The nanobody covers a mostly helical surface of its target, a DUF982 domain-containing protein from Labrys. Two helical stretches present leucines and a valine among acidic side chains and asparagines, with the N-terminus alongside. The complexes described here are predicted structures, and every effect on binding is computed from them rather than measured.

Target sequence: MHVHIWSSPVRLKNGAGQPRIIATTEEAANFLLLNWPIETGEKFVEARRACLDVVNGIRPPDDARQAFIDACEEAGLSVVS

Starting nanobody: QVQLQESGGGLVQAGGSLRLSCAAAGRTSSIILMGWFRQAPGKEREFVGTMWSKTGAIYYADSVKGRFIISRDNAKNTVYLQMNSLKPEDTAVYYCAAVAFTGGPGDVPLYWGQGTQVTVSS

Computed backbone of the complex, before any changes:
Amino acid sequence: MHVHIWSSPVRLKNGAGQPRIIATTEEAANFLLLNWPIETGEKFVEARRACLDVVNGIRPPDDARQAFIDACEEAGLSVVS
Amino acid sequence: QVQLQESGGGLVQAGGSLRLSCAAAGRTSSIILMGWFRQAPGKEREFVGTMWSKTGAIYYADSVKGRFIISRDNAKNTVYLQMNSLKPEDTAVYYCAAVAFTGGPGDVPLYWGQGTQVTVSS
Repeated sequence: MHVHIWSSPVRLKNGAGQPRIIATTEEAANFLLLNWPIETGEKFVEARRACLDVVNGIRPPDDARQAFIDACEEAGLSVVS
Repeated sequence: QVQLQESGGGLVQAGGSLRLSCAAAGRTSSIILMGWFRQAPGKEREFVGTMWSKTGAIYYADSVKGRFIISRDNAKNTVYLQMNSLKPEDTAVYYCAAVAFTGGPGDVPLYWGQGTQVTVSS
């Protein structure tokens, strides 16, 4: 069983006072697939695809990390790190 | 289409246990992950945990790690949430969710159950 851990986590400011920390592809995919703040977006679609490709073993985990950051910026989410 | 039905909610004393079930029906072969969320009164819906169909990977929120256990019965297309050492702060409506993949880019529909109430009394 492999967890697709990123080289460093992504920290999001979520407005509730505590940052959300995303460190794996599966966590990012959970966020993208289950409760994303916008309904459309090129980076949103690419991030979902990248995460699924990583989970399927086709792409390296950090590809999903970068795609997730790009999707966060597209959606107006503040990436702290 | 996928339909999700939760069961097993109820009232329990702090320190007790409950087991929730989520039965999936319909096009269940397209499901790529199933999971649990919860929403307490006046709060945003909170991630509890998920199980990925292909990898078997299970992810828990920090607030439930070590107390909650996700498991699956493939023969019944059912995912379970075993909740142990329950605390009053676990009081919420618990929702089952599933993500399906239908083969196209961005074609990953999300399905929700109706929710089941869990109340933990002190």

Numbering is sequential along each chain, not by an antibody scheme. In the starting model, the binder's W52 in CDR2 rests against target E26, A29, L52 and V55, and both it and T50 hydrogen-bond to target N30. Binder Y59 lies over target E26 and E27, while aliphatic residues from CDR1 and CDR3 meet target L33, L34 and L52. Mutations always refer to the binder, and each trial is compared with the parent sequence, the best design up to that point.

## Trial 1: Positions 52, 59 and 99

W52V+Y59K+V99W is predicted to be damaging. The model cannot place this variant reliably, so there are no new contacts to read. Valine has neither the reach of W52 nor its hydrogen-bond donor for target N30. That loss could outweigh any attraction of K59 to target E26 and E27, though the bulk of W99 beside target L33 is also suspect.

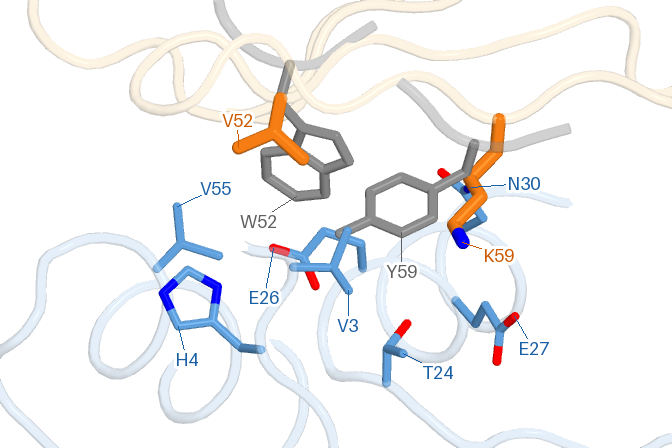
W52V and Y59K near target E26, E27, N30 and V55, with old side chains in gray, new ones in orange and target residues in blue. Throughout, dashed lines are the polar contacts of just the one model drawn; a bond that most other predictions lack is treated as absent in the text.

## Trial 2: Positions 52, 55 and 99

W52V+T55L+V99Y scores below the parent sequence, again without a dependable binding mode. Binder T55 only grazes target M1, so leucine there has little contact to build on. The lost tryptophan and an aromatic ring at 99 both recur from the previous trial, and their effects cannot be separated.

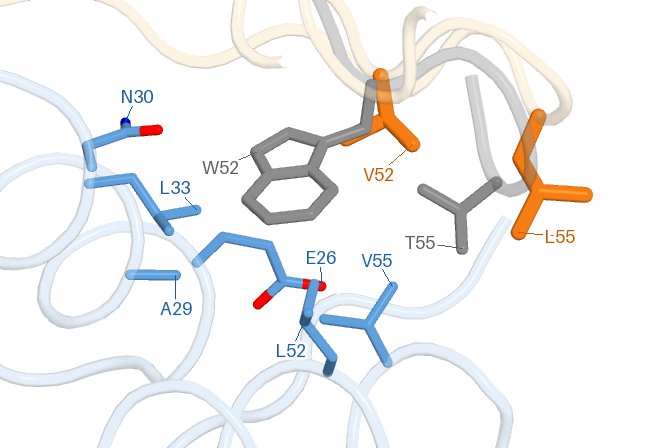
W52V and T55L beside target E26, A29, N30, L52 and V55.

## Trial 3: Along CDR2

T50L+W52R+K54N gives a predicted loss, and its placement is uncertain. Leucine cannot make the hydrogen bond from T50 to target N30, and arginine, although a donor, is probably a poor substitute for a flat ring against target A29 and V55. Binder K54 has only a glancing contact with target N56 to lose.

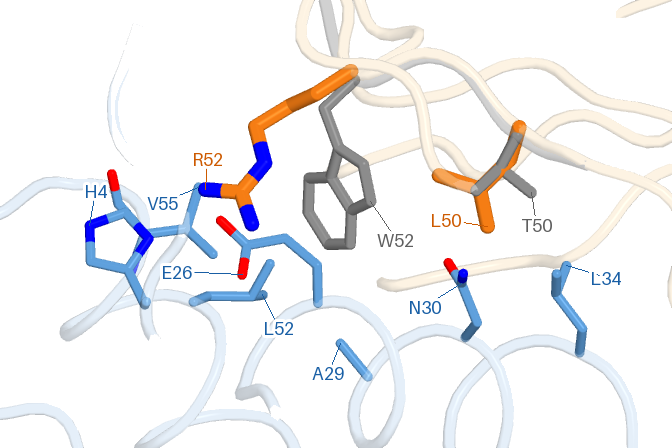
T50L and W52R with target E26, A29, N30 and L34.

## Trial 4: Positions 32 and 50

I32L+T50H is less likely to bind, by the model, which finds no convincing complex. Leucine preserves the hydrophobicity of I32 against target L52 but shifts the branch point. Histidine can hydrogen-bond, yet its ring may not suit the spacing at which threonine meets target N30.

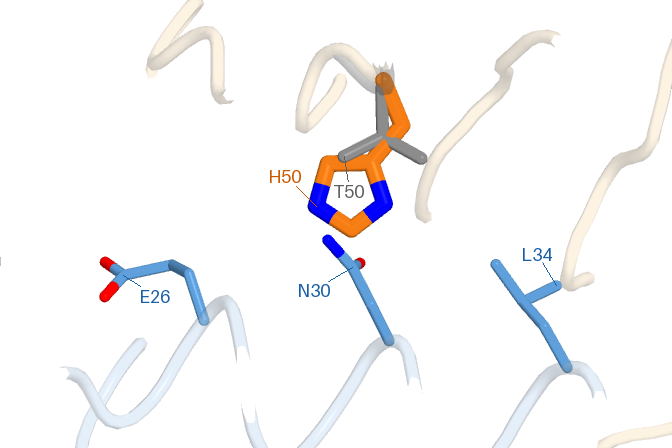
T50H next to target E26, N30 and L34.

## Trial 5: Positions 56 and 57

G56L+A57G is a poorer predicted binder, with no settled orientation. Both original residues brush target M1, and A57 also brushes E26. Such light contacts do not explain the result, but moving a glycine could change the backbone shapes available to CDR2.

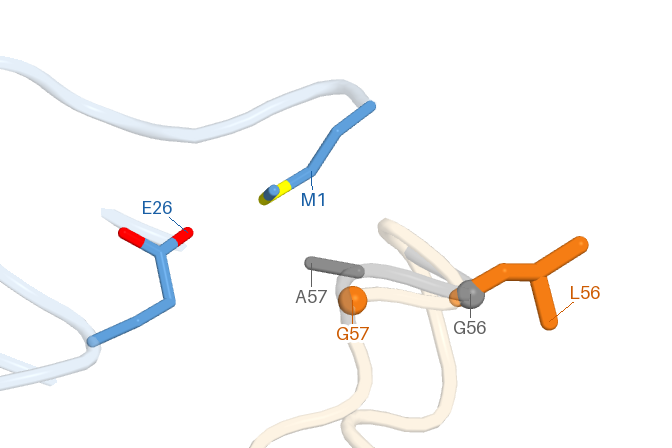
G56L and A57G near target M1 and E26.

## Trial 6: Positions 33, 55 and 108

For L33V+T55G+V108D the model predicts a loss and offers no trustworthy complex. Binder L33 normally touches target L34, and binder V108 touches target L33. Shortening one and charging the other plausibly spoils this nonpolar patch, while G55 may loosen CDR2.

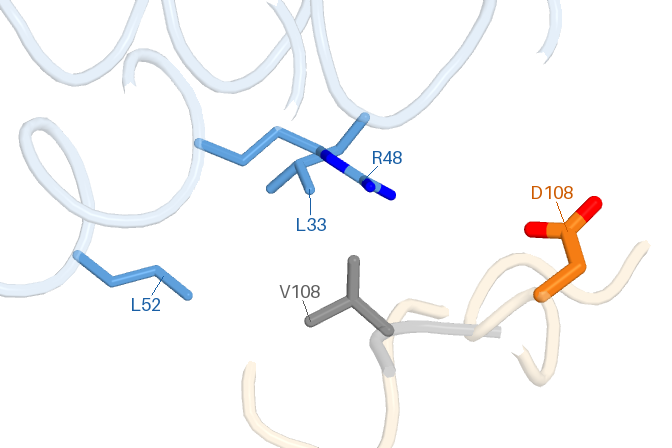
V108D with target L33, R48 and L52.

## Trial 7: Positions 32, 33 and 99

I32L+L33D+V99I also scores below the parent sequence and cannot be positioned with confidence. The mutations at 32 and 99 keep hydrocarbon facing target L52 and L33. L33D is the likeliest culprit, since a carboxylate against target L34 would give up water without gaining a partner.

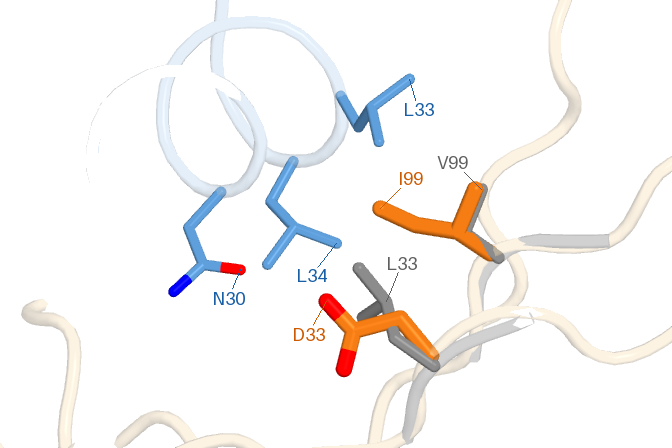
L33D and V99I facing target N30, L33 and L34.

## Trial 8: Positions 99 and 110

V99H+L110R is predicted to be damaging, leaving the binding mode unresolved. Histidine replaces a compact hydrophobic contact on target L33 with a polar ring, and arginine replaces a leucine that just reaches target L33 and L34. This pair alone cannot tell us which is responsible.

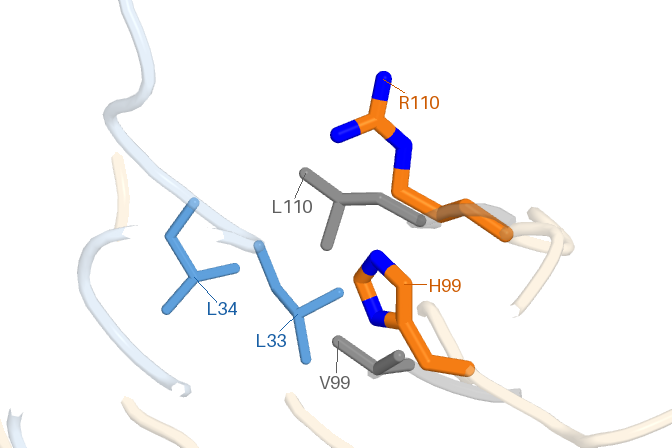
V99H and L110R beside target L33 and L34.

## Trial 9: Positions 50 and 54

With T50D+K54F, binding becomes less likely by the model, and no reliable complex emerges. Aspartate could still accept a hydrogen bond from target N30, but it would bring a charge close to the acidic E26 region. F54 meanwhile puts a nonpolar ring near target N56. Every replacement of T50 so far has accompanied a loss, always alongside other mutations.

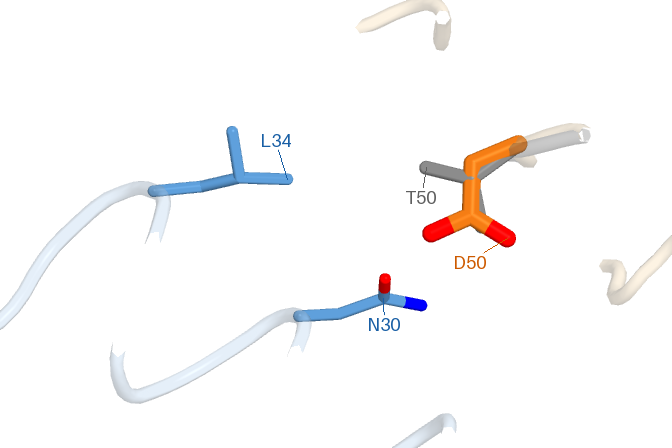
T50D near target N30 and L34.

## Trial 10: Positions 33 and 58

L33F+I58T comes out as a poorer predicted binder of uncertain orientation. Phenylalanine keeps a hydrophobic side chain opposite target L34, and binder I58 has no persistent contact with the target, so the contacts offer no clear explanation.

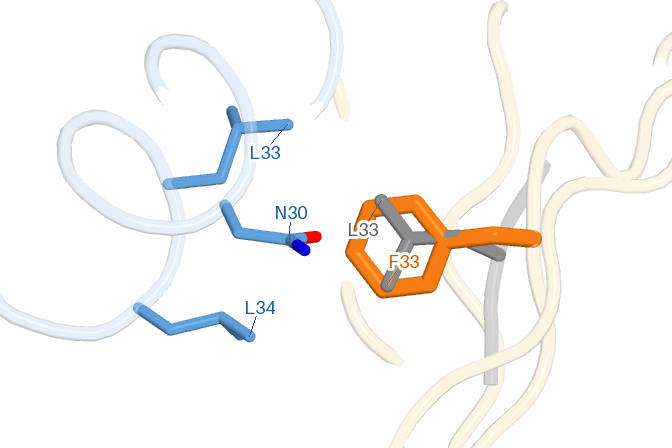
L33F with target N30, L33 and L34.

## Trial 11: Position 57

A57P on its own is a predicted loss, with no well-defined complex. Alanine only skims target M1 and E26, so I suspect the backbone: proline removes an amide hydrogen and restricts the conformation of CDR2.

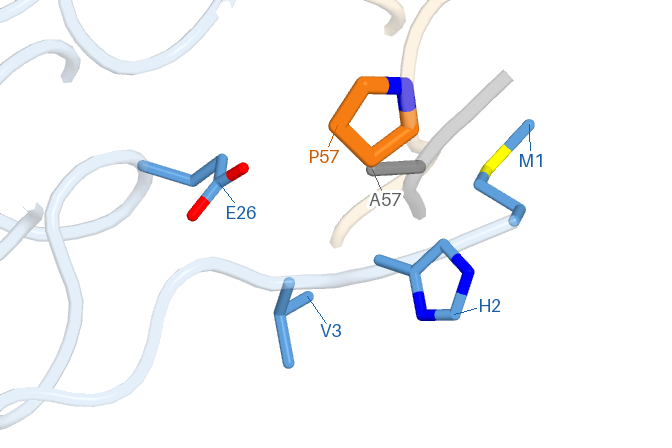
A57P near target M1, H2, V3 and E26.

## Trial 12: Position 52

W52T alone scores below the parent sequence, and the model again fails to settle on a placement. This isolates the tryptophan. Threonine offers a hydroxyl but is probably too short to span target E26, A29, L52 and V55 while bonding to N30. The losses with valine and arginine also fit a need for the large ring. The starting design remains the parent sequence.

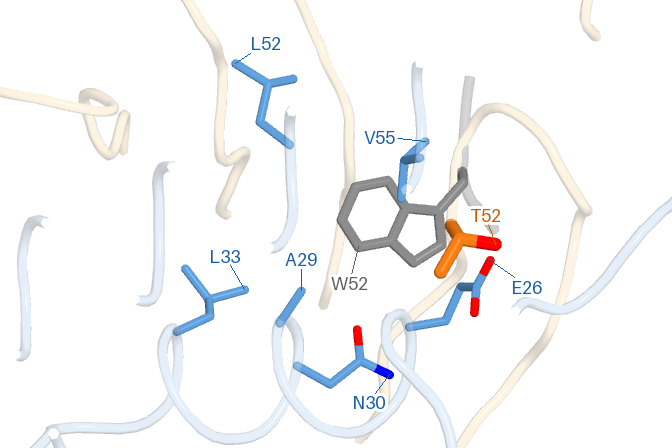
W52T among target E26, A29, N30, L52 and V55.

## Trial 13: Positions 106 and 110

G106Y+L110R gives a large predicted gain. Where glycine made no lasting contact, Y106 lies against target R49, L52 and D53 and hydrogen-bonds to D53. Tyrosine suits this mixed surface, offering a ring to the leucine and the arginine's stem, and a hydroxyl to the carboxylate.

R110 turns a marginal contact into packing against target L34 and a hydrogen bond to its backbone, which makes V99H the stronger suspect in trial 8. Elsewhere, binder F37 gains contact with target N35, and W52 loses target L52. Both mutations enter the parent sequence.

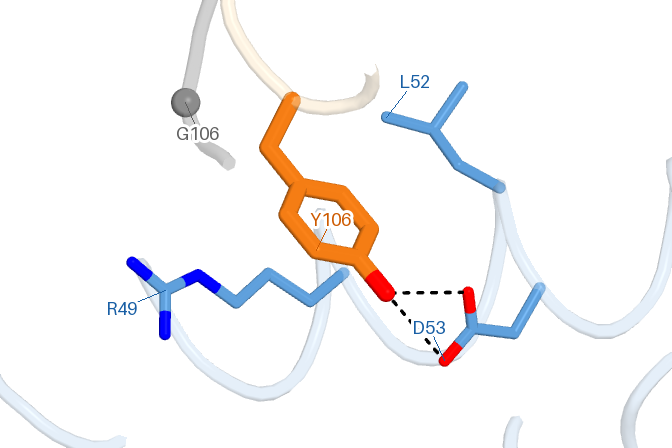
G106Y against target R49, L52 and D53.

## Trial 14: Positions 59 and 106

Y59R+Y106K is predicted to be severely damaging, and the complex is no longer well defined. In the parent sequence, Y59 hydrogen-bonds to target T24 and covers E26 and E27. Positive charges look sensible near these glutamates and near target D53, but both rings are sacrificed, and K106 may also be repelled by target R49.

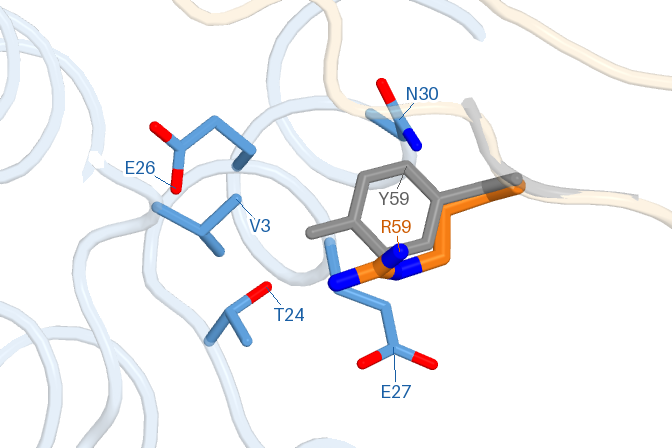
Y59R beside target T24, E26 and E27.

## Trial 15: Positions 105 and 106

P105R+Y106G scores far below the parent sequence. G106 holds no steady contact, and R105 merely grazes target R49, where proline grazed L52. Binder I32 and W52 regain target L52 and A57 meets M1, but R110 loses its backbone hydrogen bond and F37 loses target N35. Since R110 is still present, it seems unable to sustain the predicted gain without the tyrosine, although P105R complicates that inference.

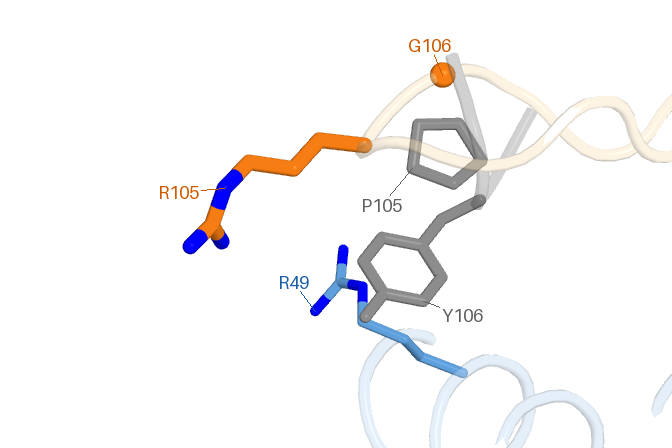
P105R and Y106G near target R49.

## Trial 16: Position 101

F101Y is predicted to be advantageous. The phenylalanine has no consistent contact with the target, whereas the tyrosine hydrogen-bonds to target N56. Only a hydroxyl is added, so that bond is the natural explanation, with the ring holding a polar group within reach of the amide. Y101 is carried forward.

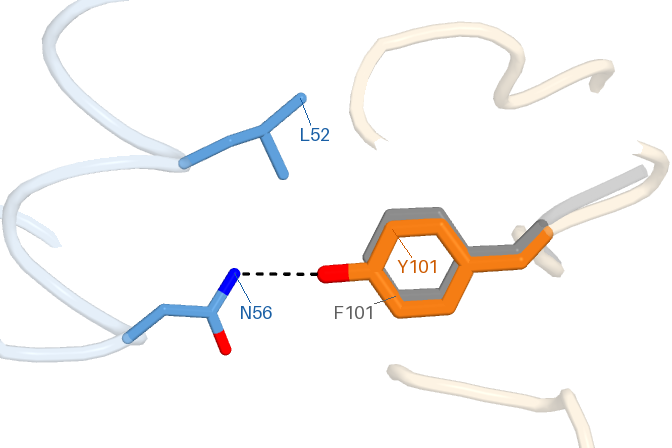
F101Y with target L52 and N56.

## Trial 17: Positions 55, 57 and 106

T55S+A57S+Y106K brings a large predicted loss and no credible placement. The serines are modest changes near the target's N-terminus, where T55 now leans on H2 and A57 skims M1 and V3. Lysine gives up the ring that covers target R49, L52 and D53. Each variant that removes Y106 has fallen far, which points to that residue despite the accompanying mutations.

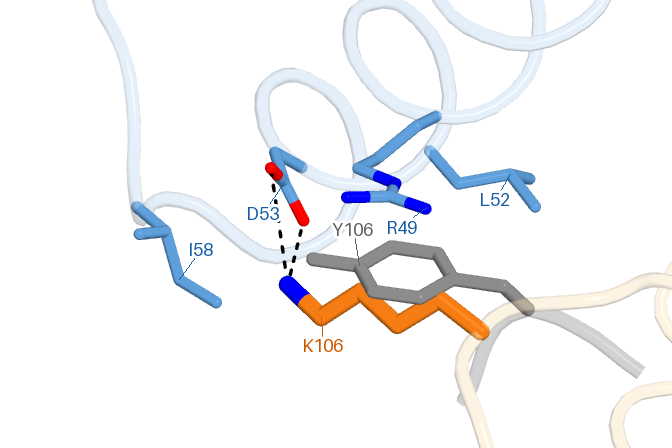
Y106K facing target R49, L52 and D53.

## Trial 18: Positions 33, 55 and 59

L33F+T55S+Y59N is a better predicted binder. Binder F33 extends the leucine's contact with target L34 to N30 and L33, as a broader side chain might. The other two give up contacts: S55 only brushes target M1, H2 and E26, and N59 keeps E27 but loses E26 and the bond to T24. Binder K54 also loses a hydrogen bond to the backbone of target V55.

The phenylalanine is a tempting explanation, but it is not isolated, and it was part of a loss in trial 10, with a different partner and parent sequence. All three mutations are kept.

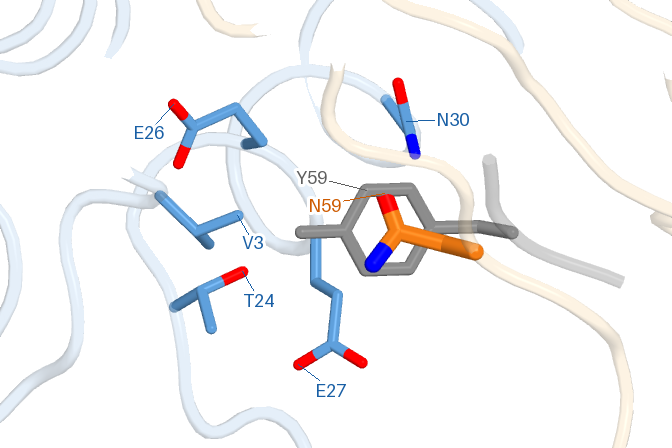
Y59N near target T24, E26 and E27.

## Trial 19: Positions 53 and 105

S53F+P105R scores above the parent sequence. F53 just reaches target M1, where serine had no regular contact. R105 lightly touches target D53 and I58 as well as the L52 that proline grazed, while binder F33 loses target N30. These contacts hardly explain the gain, though attraction to D53 may contribute. Both mutations are retained, and arginine's acceptance here further implicates Y106G in trial 15.

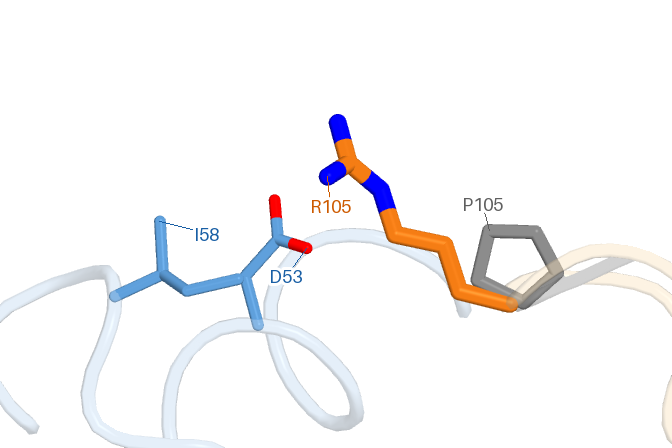
P105R beside target D53 and I58.

## The final design

The best design overall carries L33F+S53F+T55S+Y59N+F101Y+P105R+G106Y+L110R. It is a far better predicted binder than the start, with a confidently modelled interface.

Final nanobody: QVQLQESGGGLVQAGGSLRLSCAAAGRTSSIIFMGWFRQAPGKEREFVGTMWFKSGAINYADSVKGRFIISRDNAKNTVYLQMNSLKPEDTAVYYCAAVAYTGGRYDVPRYWGQGTQVTVSS

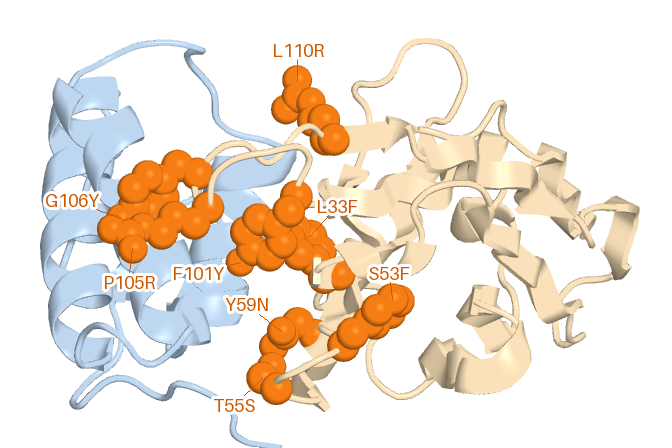
The whole final complex, with the target in pale blue, the binder in pale orange and side chains that differ from the start as orange spheres.

## What the target wants

The predictions favor an aromatic anchor on each helical stretch. Binder W52 covers target E26, A29 and V55 and, with the small polar T50, hydrogen-bonds to N30. Binder Y106 covers target R49, L52 and D53, bonding to D53. Around them, the model prefers nonpolar contact with the exposed leucines: binder F33 and V99 on target L33 and L34, F37 and the arginine at 110 on L34, and V108 on L52.

The rim appears to suit neutral hydrogen-bonding groups. In the final model, binder Y101 bonds to target N56, N59 to E27, and S55 to E26 and, backbone to backbone, to H2. Of these, only Y101 was tested alone.

The clearest things to avoid are shrinking W52, replacing Y106 and putting proline at 57. On weaker evidence from combined mutations, the predictions also disfavor replacing T50 or V99 and placing aspartate at 33 or 108 against the leucines. Although the surface carries several acidic residues, trading an anchoring ring for a positive charge never yields a predicted gain.